Engineer: The target is a bacteriocin immunity protein from Ligilactobacillus.

Target sequence: MKSRKEIARLANELTQALEQSTDDKVFLKIVAYGKDALDKRQIAPQIIMEKMVTASYEAVLRGKGKIKMSAETLVIVKQMEELSRTRSILPFRRYDPWD

Starting minibinder: DEFYDMREFLRLLEAGDEEAMKKYFRQNRRRMDREAEEMPEEEVMQLSIHLFRLILRYMRKLMGMPPGPRDFDFFGPISYEELRDIMEFFFGQQ

The two are predicted to dock like this:
Amino acid sequence: MKSRKEIARLANELTQALEQSTDDKVFLKIVAYGKDALDKRQIAPQIIMEKMVTASYEAVLRGKGKIKMSAETLVIVKQMEELSRTRSILPFRRYDPWD
Amino acid sequence: DEFYDMREFLRLLEAGDEEAMKKYFRQNRRRMDREAEEMPEEEVMQLSIHLFRLILRYMRKLMGMPPGPRDFDFFGPISYEELRDIMEFFFGQQ
Repeated sequence: MKSRKEIARLANELTQALEQSTDDKVFLKIVAYGKDALDKRQIAPQIIMEKMVTASYEAVLRGKGKIKMSAETLVIVKQMEELSRTRSILPFRRYDPWD
Repeated sequence: DEFYDMREFLRLLEAGDEEAMKKYFRQNRRRMDREAEEMPEEEVMQLSIHLFRLILRYMRKLMGMPPGPRDFDFFGPISYEELRDIMEFFFGQQ
């Protein structure tokens, strides 16, 4: 559906959007993970997005109602989930760090 | 679908019946606490991780999200104390 370069670009944009949507220390740790993982280019950006989405819901659950996603944050997390399911033109097992 | 060790709680989670999950927890929480005190620490930790993953999967299902990866643990393994607090918050009230 999309090229690996386009998926990686969108993953970086969503990670930046998540950072801008929140002041919560836990979500900013998730952002820090995403930035580092995307910069290393050792795993597919879709896998990074899926991990960040899972961590976001885990943070809400562990916060027991004290950590909440704003409407803006939730939209971004849902877009990250959608990107995590986006297929590349080439199989993700051949992630190219220069794409 | 994968099978979890606690079949009754899994059935309740998949059915999405919040009142049944609350009833199950209220009826079994003393037994759970007793078992956690009597089990080796490693077994308690593995059970706690398993239960937390089931709850996380349920939360994602409620939000209309597909199941996430089972092996990702961004915050490290959950302790029984932490899991127990989460369960009390979500299921311990009427």

Analyst: All structures and outcomes here come from computation, not from experimental measurement.

Engineer: Is predicted binding preserved in the Asp73Lys/Phe75Asn mutant?

Analyst: No, it's predicted to fall, so the starting design remains our reference. Binder Asp73 sits near the like-charged target Glu58, while its loop neighbour Phe75 rests against target Val26, Ala55, Glu58, Ala59 and Arg62. The mutant cannot be placed reliably, but losing the ring may outweigh any relief of repulsion.

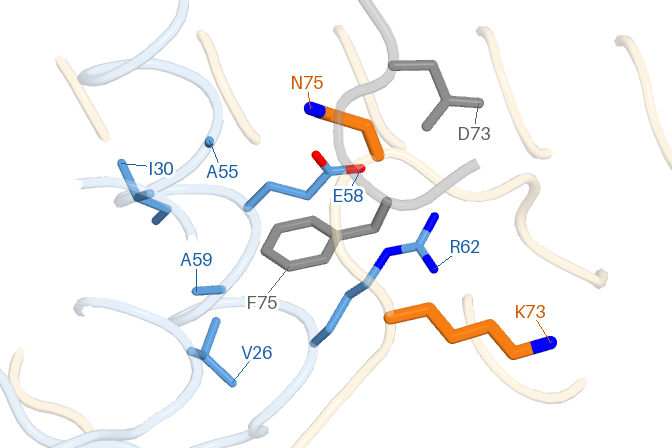
Asp73Lys/Phe75Asn, with old side chains gray, new ones orange and target residues, including Val26, Glu58 and Arg62, blue. These views use one predicted model apiece and draw its polar contacts as dashes; the text counts only contacts that most of the models share.

Engineer: Is Phe74Tyr/Pro77Val tolerated without loss of modelled affinity?

Analyst: No, modelled affinity drops. In the binder's loop, Phe74 nestles among target Lys29, Ile30, Tyr33 and Ala55, and Pro77 grazes target Arg62. An added hydroxyl or a looser backbone could disturb that fit, though the mutant's pose is uncertain.

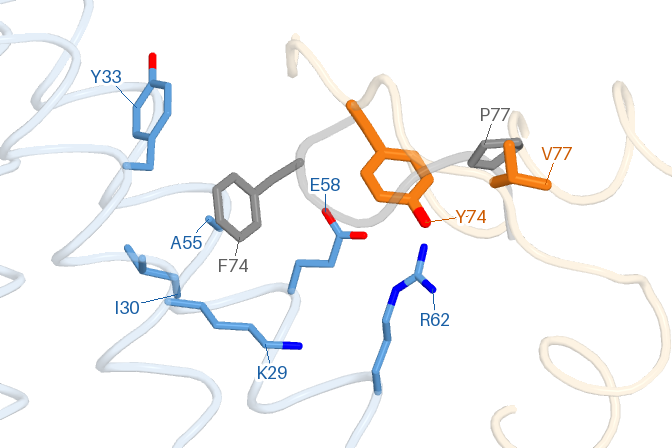
Phe74Tyr/Pro77Val overlaid on the reference pose, with target Ile30, Tyr33 and Arg62.

Engineer: With Tyr80Phe/Asp85Glu, would computed binding suffer?

Analyst: No, it's computed to improve, and this becomes the reference. On binder helix 4, Glu85 keeps Asp85's contact with target Lys64 and adds a salt bridge, plausibly through its longer reach. Neither ring at binder position 80 engages the target consistently, but either mutation could contribute.

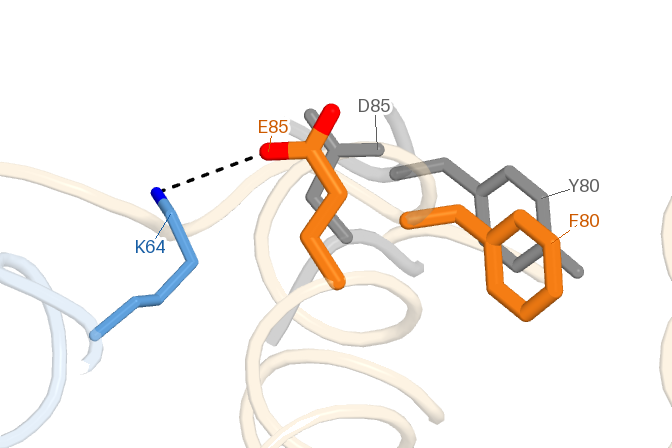
Tyr80Phe/Asp85Glu, shown with target Lys64.

Engineer: Is Pro40Glu/Glu43Arg/Met45Gly harmful or helpful to the complex?

Analyst: Very helpful in the prediction, and all three are carried forward. Binder positions 40 and 43 previously had no stable contact. Now Glu40, on helix 2, forms a salt bridge with target Arg85, and binder Arg43 lies against that arginine despite their like charges. Position 45 stays off the interface.

The pose also shifts. Binder Gln46 meets target Tyr57, and binder Leu47 meets target Val60 and Leu61, while binder Phe52 and Ile55 leave Leu61. Removing a proline and adding a glycine may let helix 3 resettle.

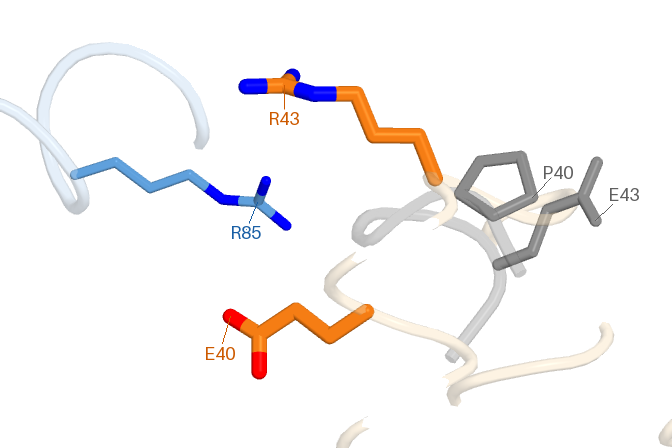
Pro40Glu/Glu43Arg beside target Arg85, with the old binder overlaid on the new pose.

Engineer: Does Arg57His/Arg70His preserve predicted binding?

Analyst: No, it's predicted to fall sharply, with no dependable pose. In the reference, binder Arg57 and Arg70 form salt bridges with target Glu58 and Glu50, respectively. Histidine is shorter and mostly uncharged, so it probably serves these acidic partners poorly.

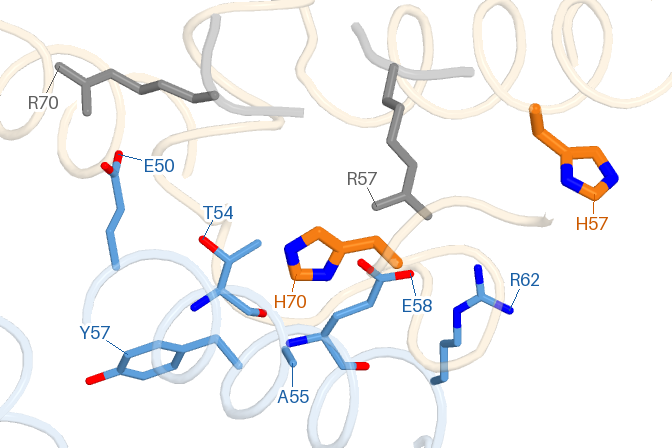
Arg57His/Arg70His overlaid on the reference pose, with target Glu50 and Glu58.

Engineer: Is Phe75Asp/Ile78Trp tolerated?

Analyst: No, much of the expected affinity is lost, and the binder docks differently. Its Asp75 abandons the phenylalanine's patch and only brushes target Lys64. Binder position 78 trades target Arg62 for Leu61 and Lys64. A carboxylate seems ill suited to a partly nonpolar patch beside target Glu58, though tryptophan's bulk may also matter.

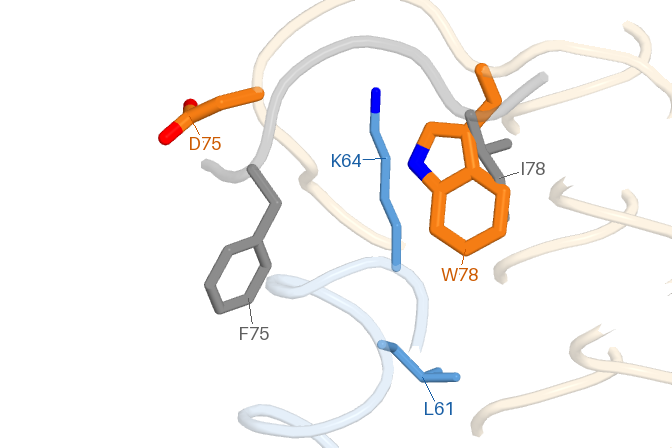
Phe75Asp/Ile78Trp with target Leu61 and Lys64, the old binder overlaid on the new pose.

Engineer: Would modelled binding suffer with His50Trp/Arg70Lys/Phe89Tyr?

Analyst: No, it's predicted to hold about steady, and the reference stays. On binder helix 3, Trp50 covers target Val53, Thr54 and Tyr57, as histidine does. Binder Lys70 retains the salt bridge to target Glu50, and binder Tyr89 still meets target Lys64 and Gly65. Keeping rings and charge apparently suffices here.

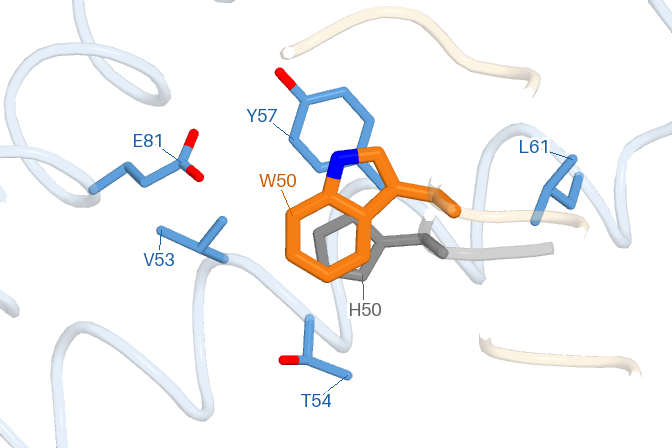
His50Trp with target Val53, Thr54 and Tyr57.

Engineer: Does Gln46Glu/His50Leu help or harm the complex?

Analyst: It's predicted to do considerable harm. Binder position 46 lets go of target Tyr57, and Leu50 keeps only that tyrosine among histidine's partners. Binder Glu40 also loses its salt bridge. New backbone hydrogen bonds to target Glu81 and Arg85 apparently cannot compensate.

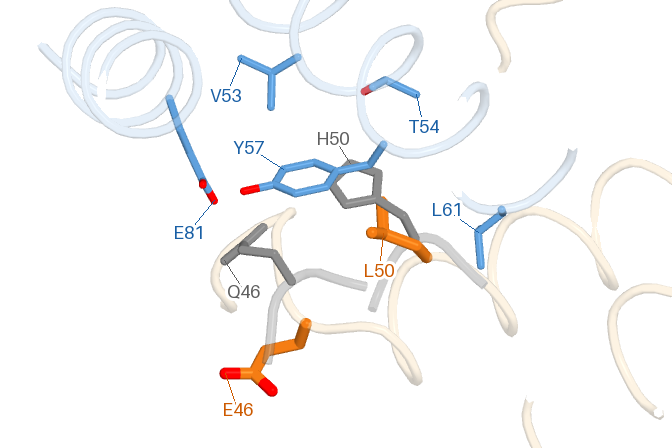
Gln46Glu/His50Leu with target Val53, Thr54, Tyr57 and Glu81.

Engineer: Is computed binding preserved in the Glu82Asp/Gly92Ala mutant?

Analyst: Preserved and greatly improved, by prediction, making this the reference. On binder helix 4, shortening Glu82 gives up a salt bridge with target Arg62 for a glancing contact with target Lys64. Binder position 92 has no lasting contact either way, and binder Phe90 leaves target Leu61. These contacts don't explain the gain.

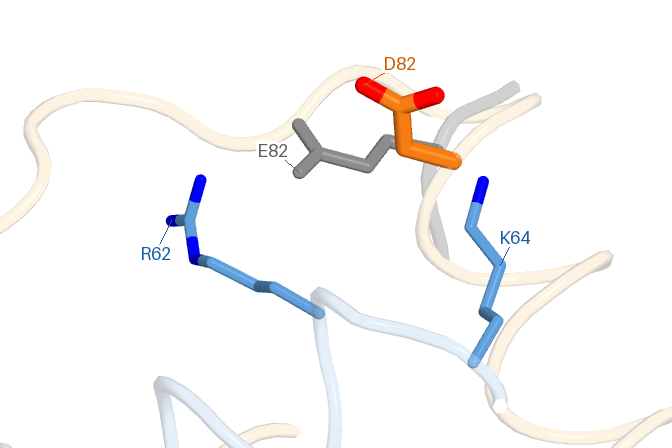
Glu82Asp with target Arg62 and Lys64.

Engineer: Can the binder tolerate Gln46Val/Leu54Asn/Phe75Asn?

Analyst: No, predicted affinity falls steeply, and the pose is unresolved. In the current reference, binder Gln46 touches target Tyr57 and hydrogen-bonds to target Glu81, a bond valine's side chain cannot make. Binder Leu54 only skims target Glu58, so losing the Gln46 amide or the Phe75 ring seems the likelier cause.

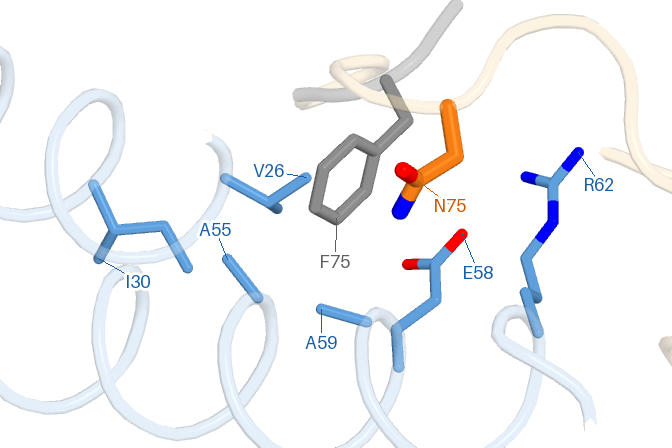
Phe75Asn with target Val26, Ala55, Ala59 and Arg62.

Engineer: If Phe72Tyr/Phe75Tyr were made, would expected binding suffer?

Analyst: Yes, it's expected to suffer badly. Binder Phe72 lies against target Tyr33, Lys51 and Ala55, sharing that alanine with binder Phe75. No trustworthy pose emerges for the mutant. Since only hydroxyls are added, at least one site probably lacks room or a partner for a polar tip.

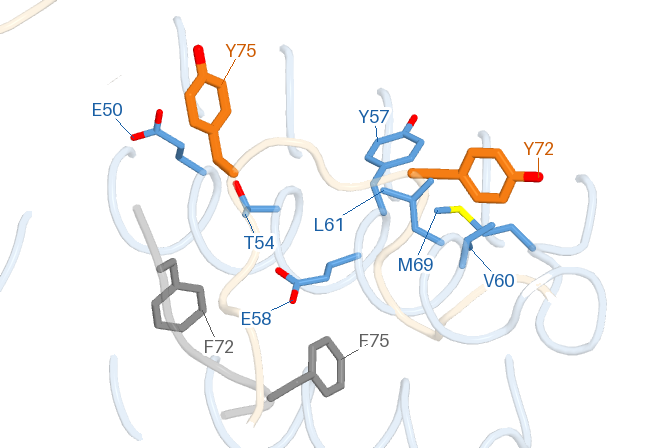
Phe72Tyr/Phe75Tyr overlaid on the reference pose, with target Thr54, Tyr57 and Glu58.

Engineer: Is Asp33Glu/His50Phe/Glu85Asp harmful or helpful?

Analyst: Neither; it's modelled as roughly neutral and isn't adopted. Binder Phe50 keeps target Val53, Thr54 and Tyr57, again suggesting that a ring fits there. Binder position 33 remains out of contact. Asp85 loses the salt bridge to target Lys64, so that bridge looks dispensable here, though a new hydrogen bond from binder Arg53 to target Thr54 may offset it.

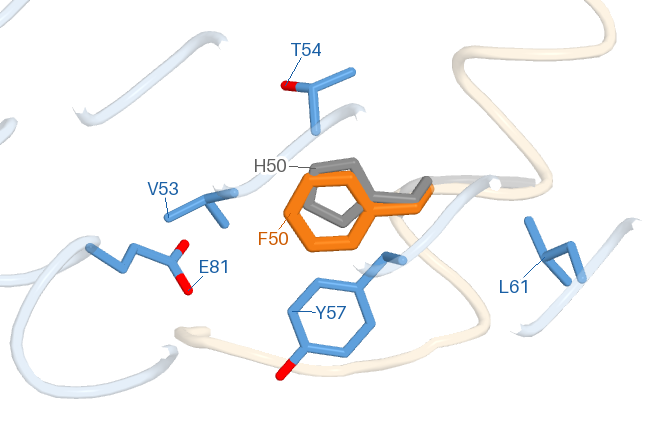
His50Phe with target Val53, Thr54 and Tyr57.

Engineer: Does predicted binding hold up in the Leu51Arg/Ile86Phe mutant?

Analyst: No, it's predicted to be much weaker. Binder position 51 still touches target Leu61, and position 86 still meets target Leu61, Arg62 and Lys64. However, binder Leu47 loses target Val60, and binder Ile78 loses target Arg62. A charge against leucine, or a bulkier ring, may unsettle the surrounding packing.

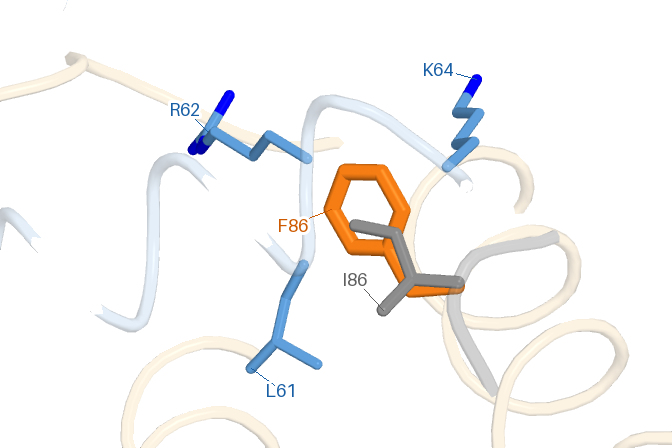
Ile86Phe with target Leu61, Arg62 and Lys64.

Engineer: Is Phe72Gln/Phe74Leu tolerated without loss of computed affinity?

Analyst: No, the computed loss is large. Binder position 72 exchanges target Tyr33, Lys51 and Ala55 for Thr54. Binder Leu74 holds target Ile30 and Tyr33 but misses Lys29 and Ala55. The broad phenyl rings seem to cover this surface better.

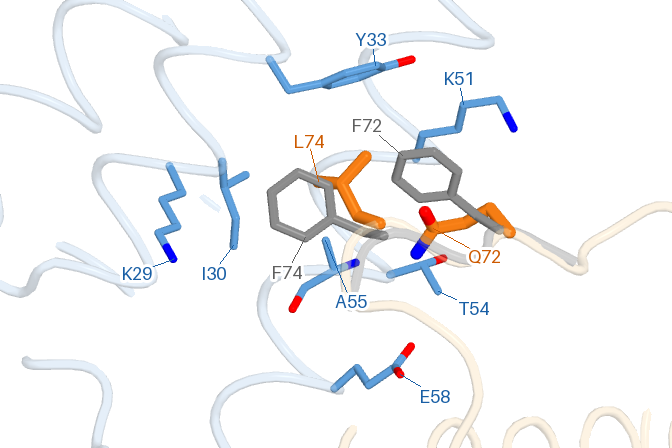
Phe72Gln/Phe74Leu with target Ile30, Tyr33, Lys51 and Ala55.

Engineer: Would His50Ile/Phe75Glu weaken modelled binding?

Analyst: Yes, severely, in the prediction. Binder Glu75 replaces the ring's packing with just a backbone hydrogen bond to target Arg62. The pose shifts, binder Ile50 leaves target Val53 while picking up Glu58 and Leu61, and binder Glu40 loses its bonds to target Arg85. Either lost ring could be responsible.

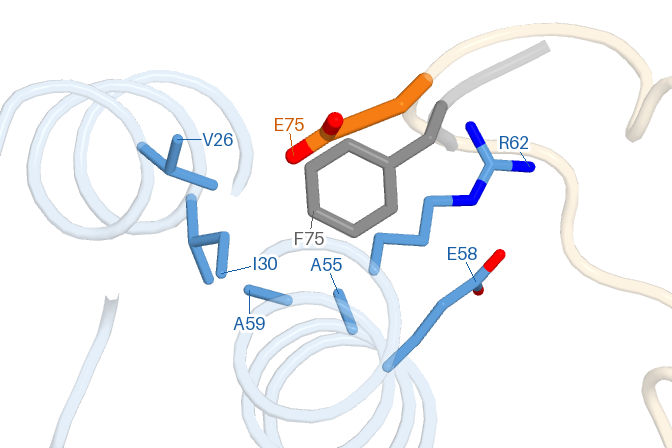
Phe75Glu with target Val26, Ala55, Glu58 and Arg62.

Engineer: Is Gln46Met/His50Leu helpful or harmful to the complex?

Analyst: Very harmful, as modelled. Binder Met46 still touches target Tyr57 and Glu81 but lacks glutamine's hydrogen bond, and binder Leu50 no longer reaches target Val53. Nonpolar contact alone seems insufficient along this part of helix 3, even with a new salt bridge from binder Asp82 to target Lys64.

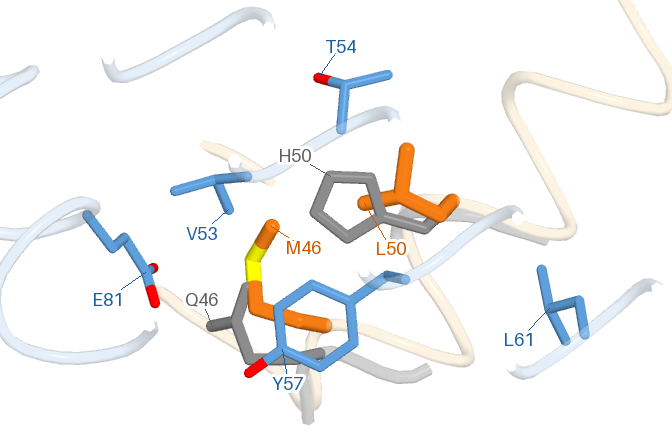
Gln46Met/His50Leu with target Val53, Tyr57 and Glu81.

Engineer: Is expected binding preserved with Gln46Thr/Ile78Val?

Analyst: No, it's expected to drop a long way. Both side chains get shorter, so binder Thr46 may fall short of target Tyr57 and Glu81, and binder Val78 of target Arg62. Without a reliable pose, that remains an inference.

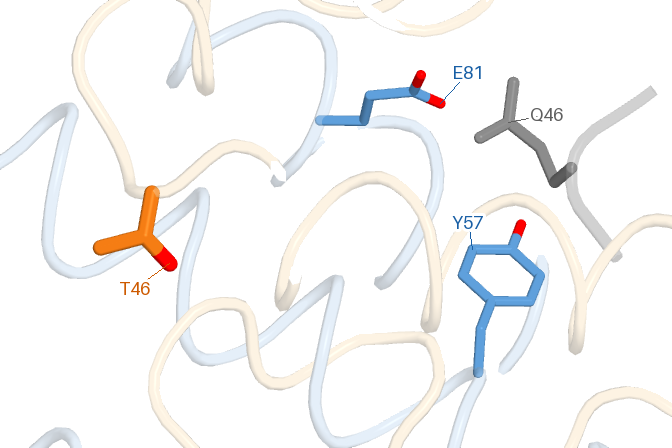
Gln46Thr overlaid on the reference pose, with target Tyr57 and Glu81.

Engineer: Does the design tolerate Gln46Phe/Glu85Tyr?

Analyst: No, predicted affinity is far lower. Binder Phe46 keeps none of glutamine's contacts, and nearby His50 loses target Thr54. Binder Tyr85 leans on target Lys64, whose salt bridge passes to binder Asp82. Since the bridge from position 85 looked dispensable earlier, position 46 is the stronger suspect.

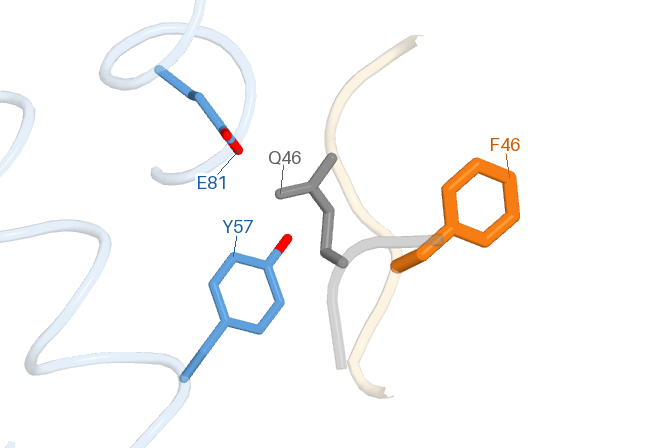
Gln46Phe with target Tyr57 and Glu81.

Engineer: If Glu40Asp/Phe75Thr were made, would computed binding suffer?

Analyst: Yes, it's computed to suffer heavily, and the binder's placement is unclear. Its shorter Asp40 may struggle to keep the salt bridge with target Arg85, while Thr75 probably cannot span the phenylalanine's patch between target Val26 and Arg62.

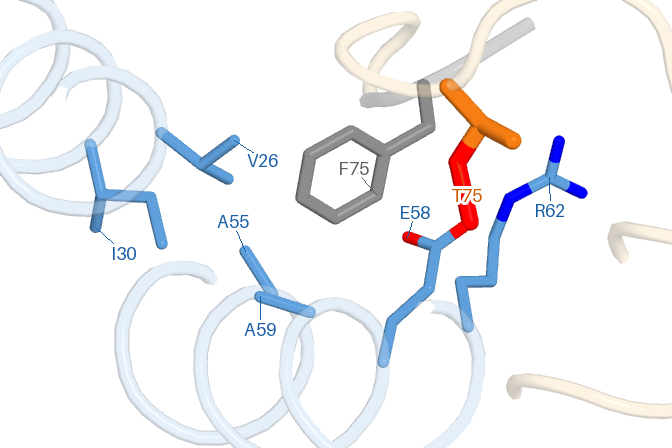
Phe75Thr with target Val26, Ala55, Ala59 and Arg62.

Engineer: Which design comes out best overall?

Analyst: The one combining Tyr80Phe/Asp85Glu, Pro40Glu/Glu43Arg/Met45Gly and Glu82Asp/Gly92Ala. It's predicted to bind far better than the start, with a confidently modelled interface.

Final sequence: DEFYDMREFLRLLEAGDEEAMKKYFRQNRRRMDREAEEMEEERVGQLSIHLFRLILRYMRKLMGMPPGPRDFDFFGPISFEDLREIMEFFFAQQ

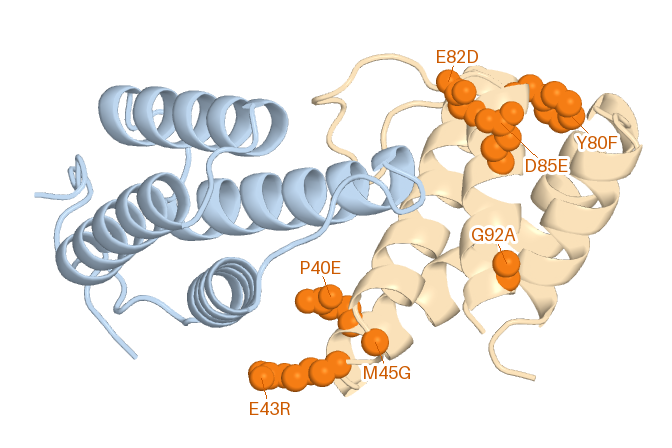
The final complex, with the target pale blue, the binder pale orange and side chains that differ from the start as orange spheres.

Engineer: What does this target want from a binder?

Analyst: The predictions favor phenylalanines at binder loop positions 72, 74 and 75, covering the target around Val26, Ile30, Tyr33 and Ala55. On binder helix 3, they favor Gln46 for target Tyr57 and Glu81, an aromatic ring at 50 for target Val53, Thr54 and Tyr57, and leucines at 47 and 51 against target Leu61. Binder Ile78, Ile86 and an aromatic at 89 extend the packing toward target Arg62 and Lys64.

Around that core, they favor complementary charges: binder Glu40 for target Arg85, binder Arg43 for target Glu82, binder Arg57 for target Glu58, and arginine or lysine at 70 for target Glu50. An extra salt bridge is no guarantee, since a large gain accompanies losing the one from binder position 82.

Because the mutations come in groups, these individual preferences are inferred. The predictions argue against polar or smaller replacements for the loop phenylalanines, including tyrosine, and against replacing Gln46, putting leucine or isoleucine at 50, removing the positive charges at 57 and 70, or adding charge and bulk beside target Leu61.